# Mutating a minibinder against PTS sugar transporter subunit IIA

The target is PTS sugar transporter subunit IIA from Sutterellaceae.

Target sequence: MNTVASLLTLDSVALDLDLSSRKRVFEEAALLLEKNVGISHQAVFDALNARERLGSTCVGGSVAIPHGRIEGIDEMAVAILRTRSTVEMGSIDNRMARLFFVIAIPQNDAENYLDVLRQVATMLQDRDFKDKLLTAKTPMELCQLIGGWNPPESTDDTNDETSEEN

Starting binder sequence: SFREGFRELAAIDPETAFEYAVQLLAAFIRYTQEGAREEFDEAFDAYRRYLDELRPRLSPESFRDLTAFAEELRRRAR

Backbone model:
């Protein structure tokens, strides 16, 4: 099971959100994490905003990876949100996102965050898989897509990968 | 492995090691999504300079694995 799948539960996925601002996306993400893993939503919201002030966490292709380091938690936590419309994330570069990988990071767990970020990078490089994430109709479907995802072999990446088809 | 090499790098200065690795990965993602080649090249060069400065404080295995991490990203970007 990949690292992202191991941190994800149905209750941490919210799709088709009618949210139009970064603030509301971060607030919703913080509430999901509080509800599902017991992290203070104020601590999550503050950490997400503090990180975003240093620069946008948009990674292109309508995707953002908002994150923040949170004191007092032992395990990394992930929430995935998708909005109906794209949301402006930065006032300067006008970058837009609608798929959000929100990550709460323990103070001393940089290695696990890098593993998550590496896996997300590889998932997004697969355009067909990214399209499946953007069009999944239910939280269950999205969790099943991520749970079934296998990183490609590092020794030979010229082979066609078997993936779920419609 | 990268994970073992990164642990050694972070033992020196965890905040700096984290920042360089995250910036390199983020720049890689933006390059693959939007074609931001110049940004990726800058992040790659910054990461490599950082490793070179710390080379005397790293095992040869860690230096090799941390270097291979960045080279793999560059290969995958092409």
């Amino acid at each position: 099971m990949n690292t992202v799948a191991s941190l994800l539960t149905l209750d941490s996925v919210a799709l088709d959100l009618d949210l139009s601002s970064r603030k509301r996306v971060f607030e919703e993400a913080a509430l999901l994490l509080e509800k599902n893993v017991g992290i203070s939503h104020q601590a999550v919201f503050d950490a997400l905003n503090a990180r975003e002030r240093l620069g946008s966490t948009c990674v292109g292709g309508s995707v953002a990876i908002p994150h923040g380091r949170i004191e007092g938690i032992d395990e990394m936590a992930v929430a995935i949100l998708r909005t109906r419309s794209t949301v402006e994330m930065g006032s300067i570069d006008n970058r837009m996102a609608r798929l959000f990988f929100v990550i709460a990071i323990p103070q001393n767990d940089a290695e696990n965050y890098l593993d998550v970020l590496r896996q997300v990078a590889t998932m997004l490089q697969d355009r067909d898989f990214k399209d499946k994430l953007l069009t999944a109709k239910t939280p269950m479907e999205l969790c099943q897509l991520i749970g079934g995802w296998n990183p490609p072999e590092s020794t030979d990446d010229t082979n066609d990968e078997t993936s779920e088809e419609n | 492995s990268f994970r073992e090499g990164f642990r050694e790098l972070a033992a020196i200065d965890p905040e700096t090691a984290f920042e360089y690795a995250v910036q390199l990965l983020a720049a890689f993602i933006r390059y693959t999504q939007e074609g931001a080649r110049e940004e990726f090249d800058e992040a790659f060069d910054a990461y490599r300079r950082y490793l070179d400065e710390l080379r005397p404080r790293l095992s040869p295995e860690s230096f090799r694995d941390l270097t291979a991490f960045a080279e793999e990203l560059r290969r995958r970007a092409r």

All structures and binding effects here are computed rather than measured, and may be mistaken.

## 1. L25I+R48V

The L25I+R48V mutant is predicted to bind better than the starting design and becomes the parent. In binder helix 2, Leu25 lies against target Leu117 and Arg118, while Ile25 keeps only Leu117. Position 48, in helix 3, has no stable target contact either way. Elsewhere, binder Glu34 gains a hydrogen bond to the backbone of target Gly61. The helix may sit more favorably, but neither mutation can be credited alone.

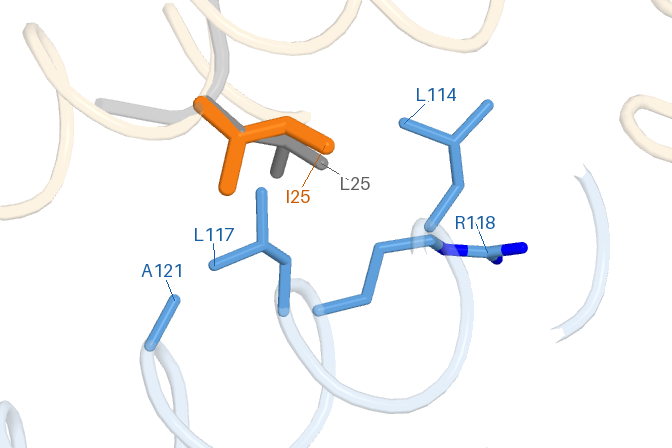
L25I near target Leu114, Leu117, Arg118 and Ala121, with the old side chain gray, the new one orange and target residues blue. Only one of the repeated predictions is pictured each time, with dashes for its possible hydrogen bonds; the text follows the consensus of the predictions, so the two can differ.

## 2. A26F

Predicted affinity rises with A26F, which is carried forward. Ala26, in helix 2, only grazes target Val59, whereas the phenylalanine ring reaches Thr57, Val59, His67 and Leu117. It probably fills a partly hydrophobic space that a methyl group leaves empty. Binder Arg30 also gains a hydrogen bond to the backbone of target Ser56.

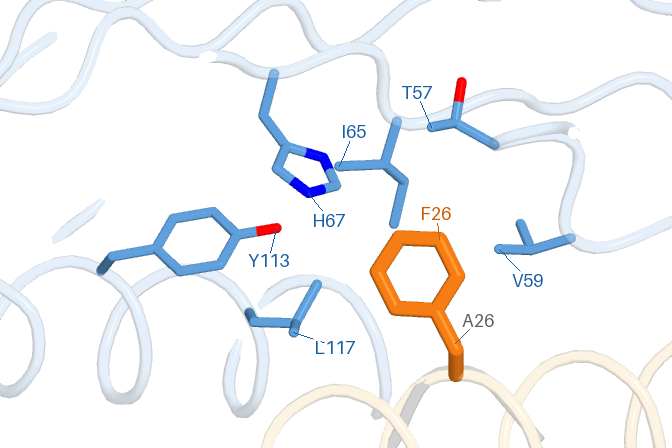
A26F among target Thr57, Val59, Ile65, His67, Tyr113 and Leu117.

## 3. Q33D+E72D

Q33D+E72D is predicted to bind far worse, so the parent stays. Gln33, in helix 2, rests on target Gly60 and hydrogen-bonds to Lys130 and the Leu124 backbone. Asp33 forms a salt bridge with Lys130 and bonds to the Gly61 backbone, but loses Leu124, plausibly because it has no hydrogen to donate to a carbonyl. In helix 4, Asp72 loses a marginal contact with target Ser154. Position 33 is the likelier cause, though it is not isolated.

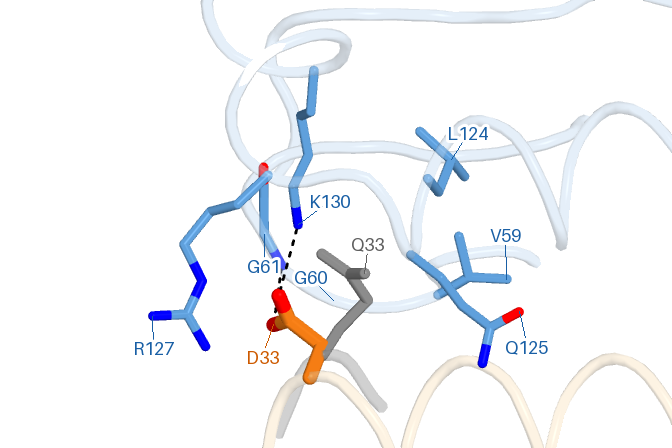
Q33D beside target Gly60, Gly61, Leu124 and Lys130.

## 4. F69E+E72R

With F69E+E72R, predicted affinity rises, and both mutations join the parent. In helix 4, Phe69's packing against target Arg118 gives way to a salt bridge from Glu69, and Arg72 pairs with target Asp156. Each new side chain thus meets an opposite charge, which may explain their joint benefit. Binder Glu19 also gains a salt bridge to target Arg51, and binder Arg30 a backbone hydrogen bond with target Val59.

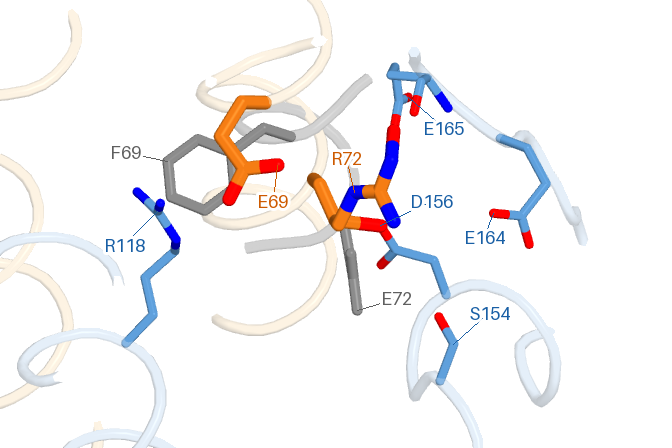
F69E and E72R with target Arg118, Ser154 and Asp156.

## 5. E39L+E69G

The E39L+E69G mutant is predicted to bind worse and is set aside. Glu39, in helix 3, loses its salt bridge to target Arg95, and Glu69 loses its bridge to Arg118. Neither replacement holds a target contact, and the Glu19 bridge disappears too. The lost charge pairs probably matter, and glycine may also loosen helix 4.

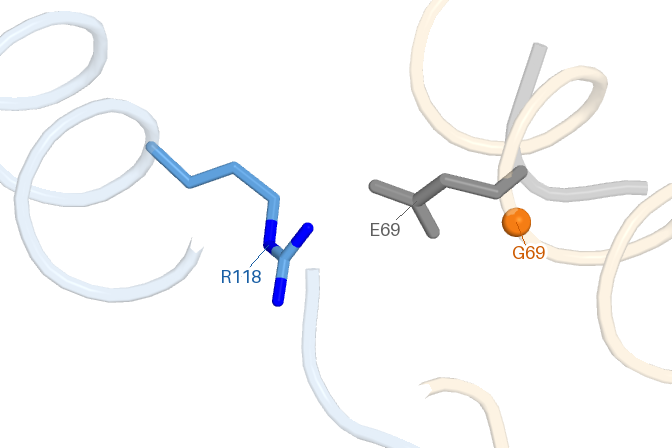
E69G opposite target Arg118.

## 6. I29R

Predicted affinity falls sharply with I29R. The parent's Ile29, in helix 2, sits against target Val59 and Ala121. Arginine keeps Val59 and reaches Gln125 and the Leu124 backbone, but leaves Ala121. Binder Val22 and Ile25 also lose their respective contacts with target Tyr113 and Leu117. A long, charged side chain seems to disrupt this nonpolar patch.

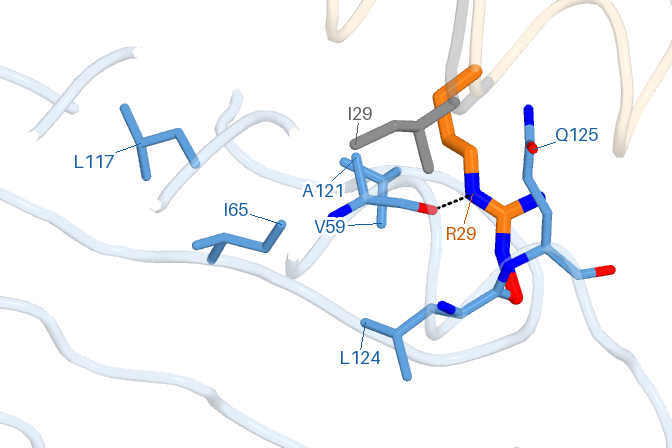
I29R among target Val59, Ala121, Leu124 and Gln125.

## 7. F6I

F6I is predicted to bind worse than the parent. In helix 1, isoleucine touches the same target residues as Phe6: Ala110, Glu111 and Leu114. These contacts do not explain the loss, though a flat ring may cover the surface more fully.

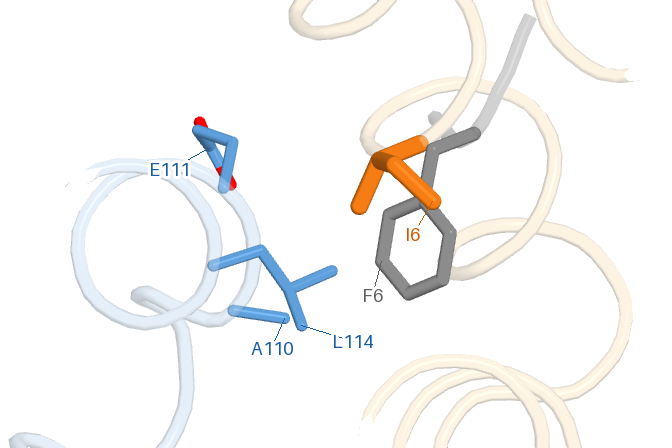
F6I against target Ala110, Glu111 and Leu114.

## 8. I29L

Predicted affinity falls with I29L. Leucine keeps target Val59 and Ala121 and adds Leu124, but binder Phe28 slips off Ala121 and binder Arg76 loses its hydrogen bond to target Thr122. Since even an isomer loses ground, this site appears to select for shape as well as hydrophobicity.

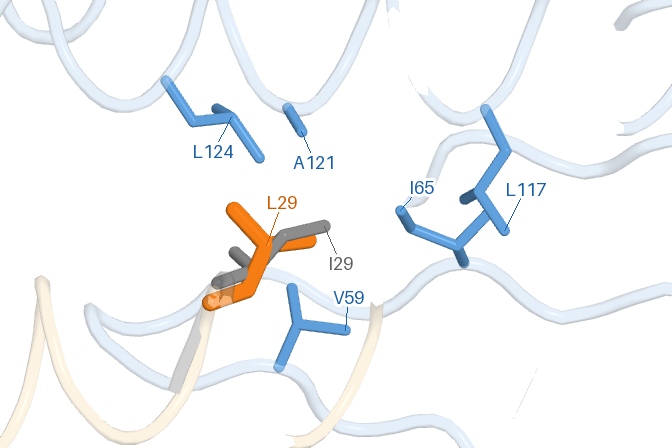
I29L among target Val59, Ala121 and Leu124.

## 9. F18W+E69K

The pair F18W+E69K is predicted to bind worse. In helix 2, Trp18 retains Phe18's contacts with target Ala110 and Tyr113 but trades His67 for the target's Arg69 and Ile105. Binder Lys69 puts a positive charge beside target Arg118, where glutamate forms a salt bridge. Repulsion is a plausible cause, although the larger ring may contribute.

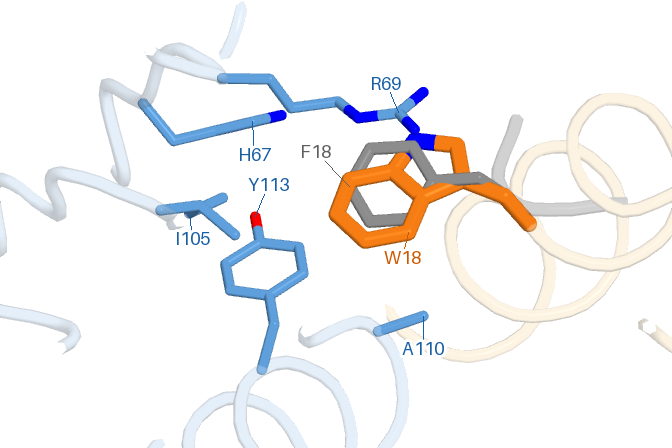
F18W near target His67, Arg69, Ile105, Ala110 and Tyr113.

## 10. R3E

With R3E, predicted affinity falls steeply. Arg3, in helix 1, hydrogen-bonds to target Asn112 and the Glu111 backbone and forms a salt bridge with Asp115. Glutamate gives these up and brings a like charge near Asp115. Its new bridge to target Arg118 apparently cannot compensate.

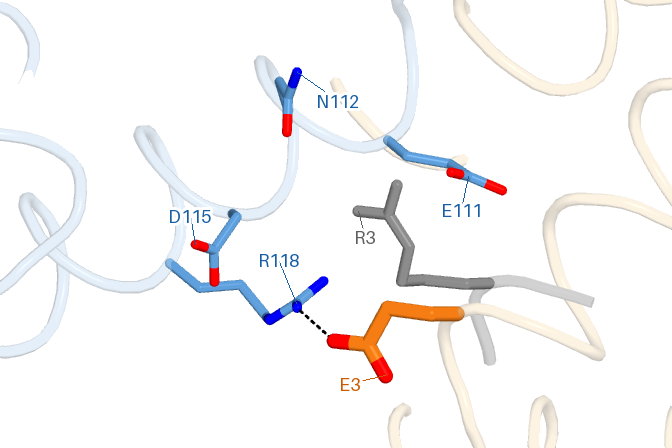
R3E with target Glu111, Asn112, Asp115 and Arg118.

## 11. Q33H+D65E

Q33H+D65E is predicted to bind much worse. His33 hydrogen-bonds to the backbones of target Val59, Gly60 and Leu124 but loses Lys130, while binder Glu15 and Glu19 lose their salt bridges. Position 65, in helix 4, has no stable target contact before or after. Suspicion therefore falls on histidine, whose rigid ring may not span the site as glutamine does.

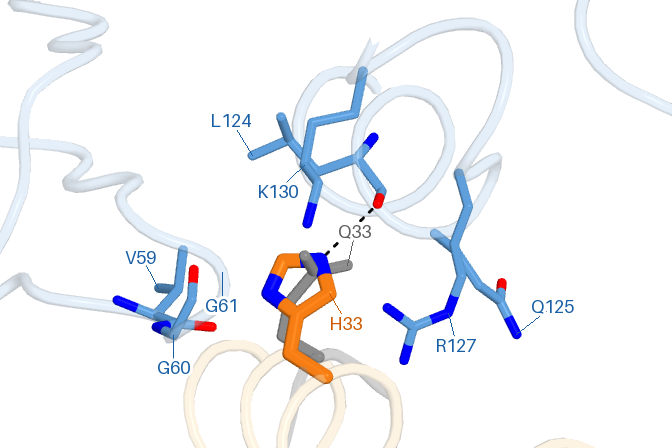
Q33H near target Val59, Gly60, Leu124 and Lys130.

## 12. S1Y+F6Y

Predicted affinity falls for S1Y+F6Y. The binder's first residue makes no lasting contact in either form, and Tyr6 keeps target Ala110, Glu111 and Leu114. The Glu15 and Glu19 bridges to target Arg69 and Arg51 are lost. The added hydroxyl at position 6 may be unwelcome, but the contacts leave the cause unclear.

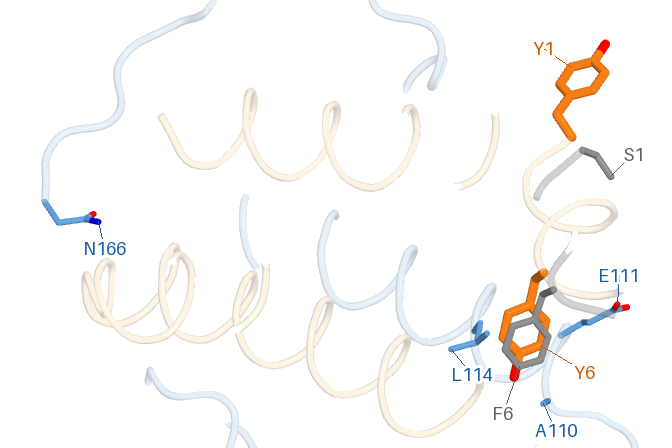
S1Y and F6Y with target Ala110, Glu111, Leu114 and Asn166.

## 13. Q33W

Q33W alone is predicted to bind far worse. Tryptophan spreads over target Gly60, Gly61, Leu124, Arg127 and Lys130 and keeps the Leu124 backbone bond, but not the hydrogen bond to Lys130. Binder Phe28 loses target Ala121, and binder Glu34 loses its bond to Gly61. Only glutamine, of the residues tried here, hydrogen-bonds to the Leu124 backbone while also engaging Lys130 through a polar bond, which may be its advantage.

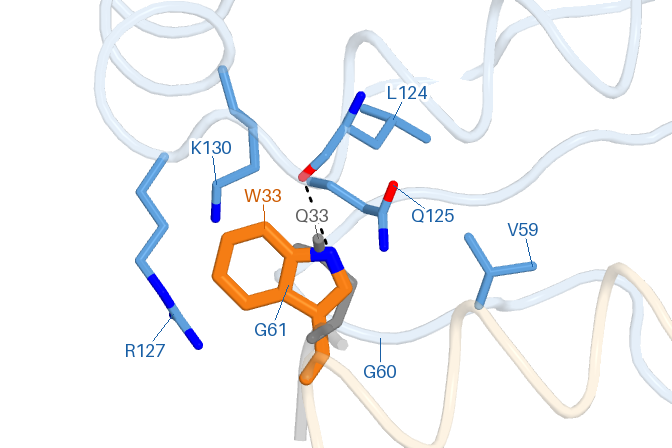
Q33W among target Gly60, Gly61, Leu124, Arg127 and Lys130.

## 14. F2K+F28Q

The F2K+F28Q mutant is predicted to bind worse. Phe2, in helix 1, covers target Leu114 and Arg118, whereas lysine loses that packing and brings a like charge near Arg118. In helix 2, Gln28 gives up Phe28's contact with target Ala121 and only brushes Gln125. Either loss of nonpolar contact could be responsible.

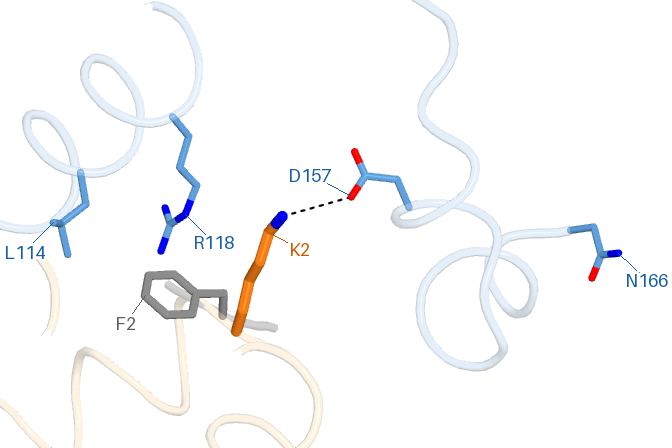
F2K near target Leu114 and Arg118.

## 15. F6M

Predicted affinity falls with F6M. Methionine holds target Leu114 but loses Ala110 and Glu111. Taken with isoleucine and tyrosine, this suggests that position 6 favors a broad, wholly nonpolar ring.

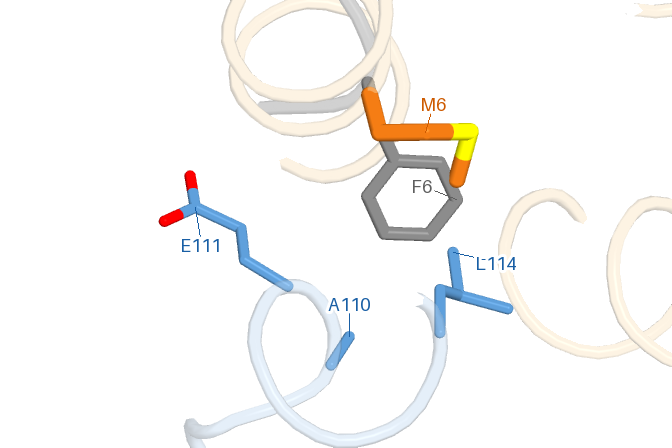
F6M beside target Ala110, Glu111 and Leu114.

## The best design

The best design is mutant 4, carrying L25I+A26F+R48V+F69E+E72R. It is predicted to bind far better than the starting design, and its modelled interface is a confident one.

Final binder sequence: SFREGFRELAAIDPETAFEYAVQLIFAFIRYTQEGAREEFDEAFDAYVRYLDELRPRLSPESFRDLTAEAERLRRRAR

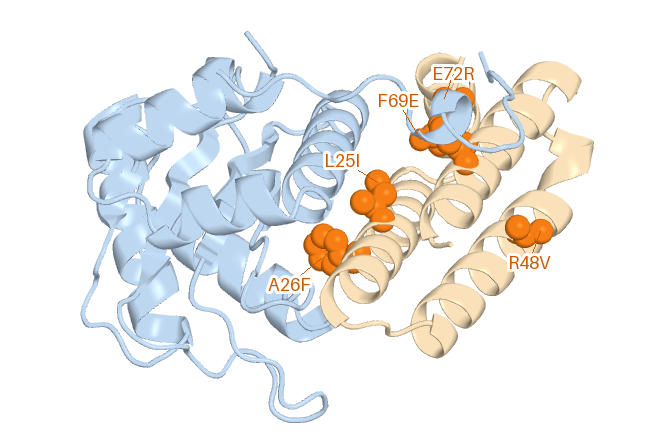
The final complex, with the target pale blue, the binder pale orange and side chains that differ from the start as orange spheres.

## What this target wants from a binder

The predictions favor a hydrophobic center built from binder helices 1 and 2. Phe26 fills the space by target Val59, His67 and Leu117, Ile29 fits Val59 and Ala121, and Phe6 covers Ala110 and Leu114. Binder Phe2, Phe18, Ile25 and Phe28 extend this surface, though they were changed only alongside other positions.

Around it, the predictions favor matched polar partners: binder Arg3 for target Asp115, and Gln33 for Lys130 and the Leu124 backbone. Paired mutations also support acids at binder positions 39 and 69, facing target Arg95 and Arg118, and arginine at 72, facing Asp156.

The changes to avoid most are charge reversal at position 3, arginine at 29 and replacement of Gln33. Positive charges beside target Arg118 also look unfavorable, and even conservative swaps at binder positions 6 and 29 lower predicted affinity.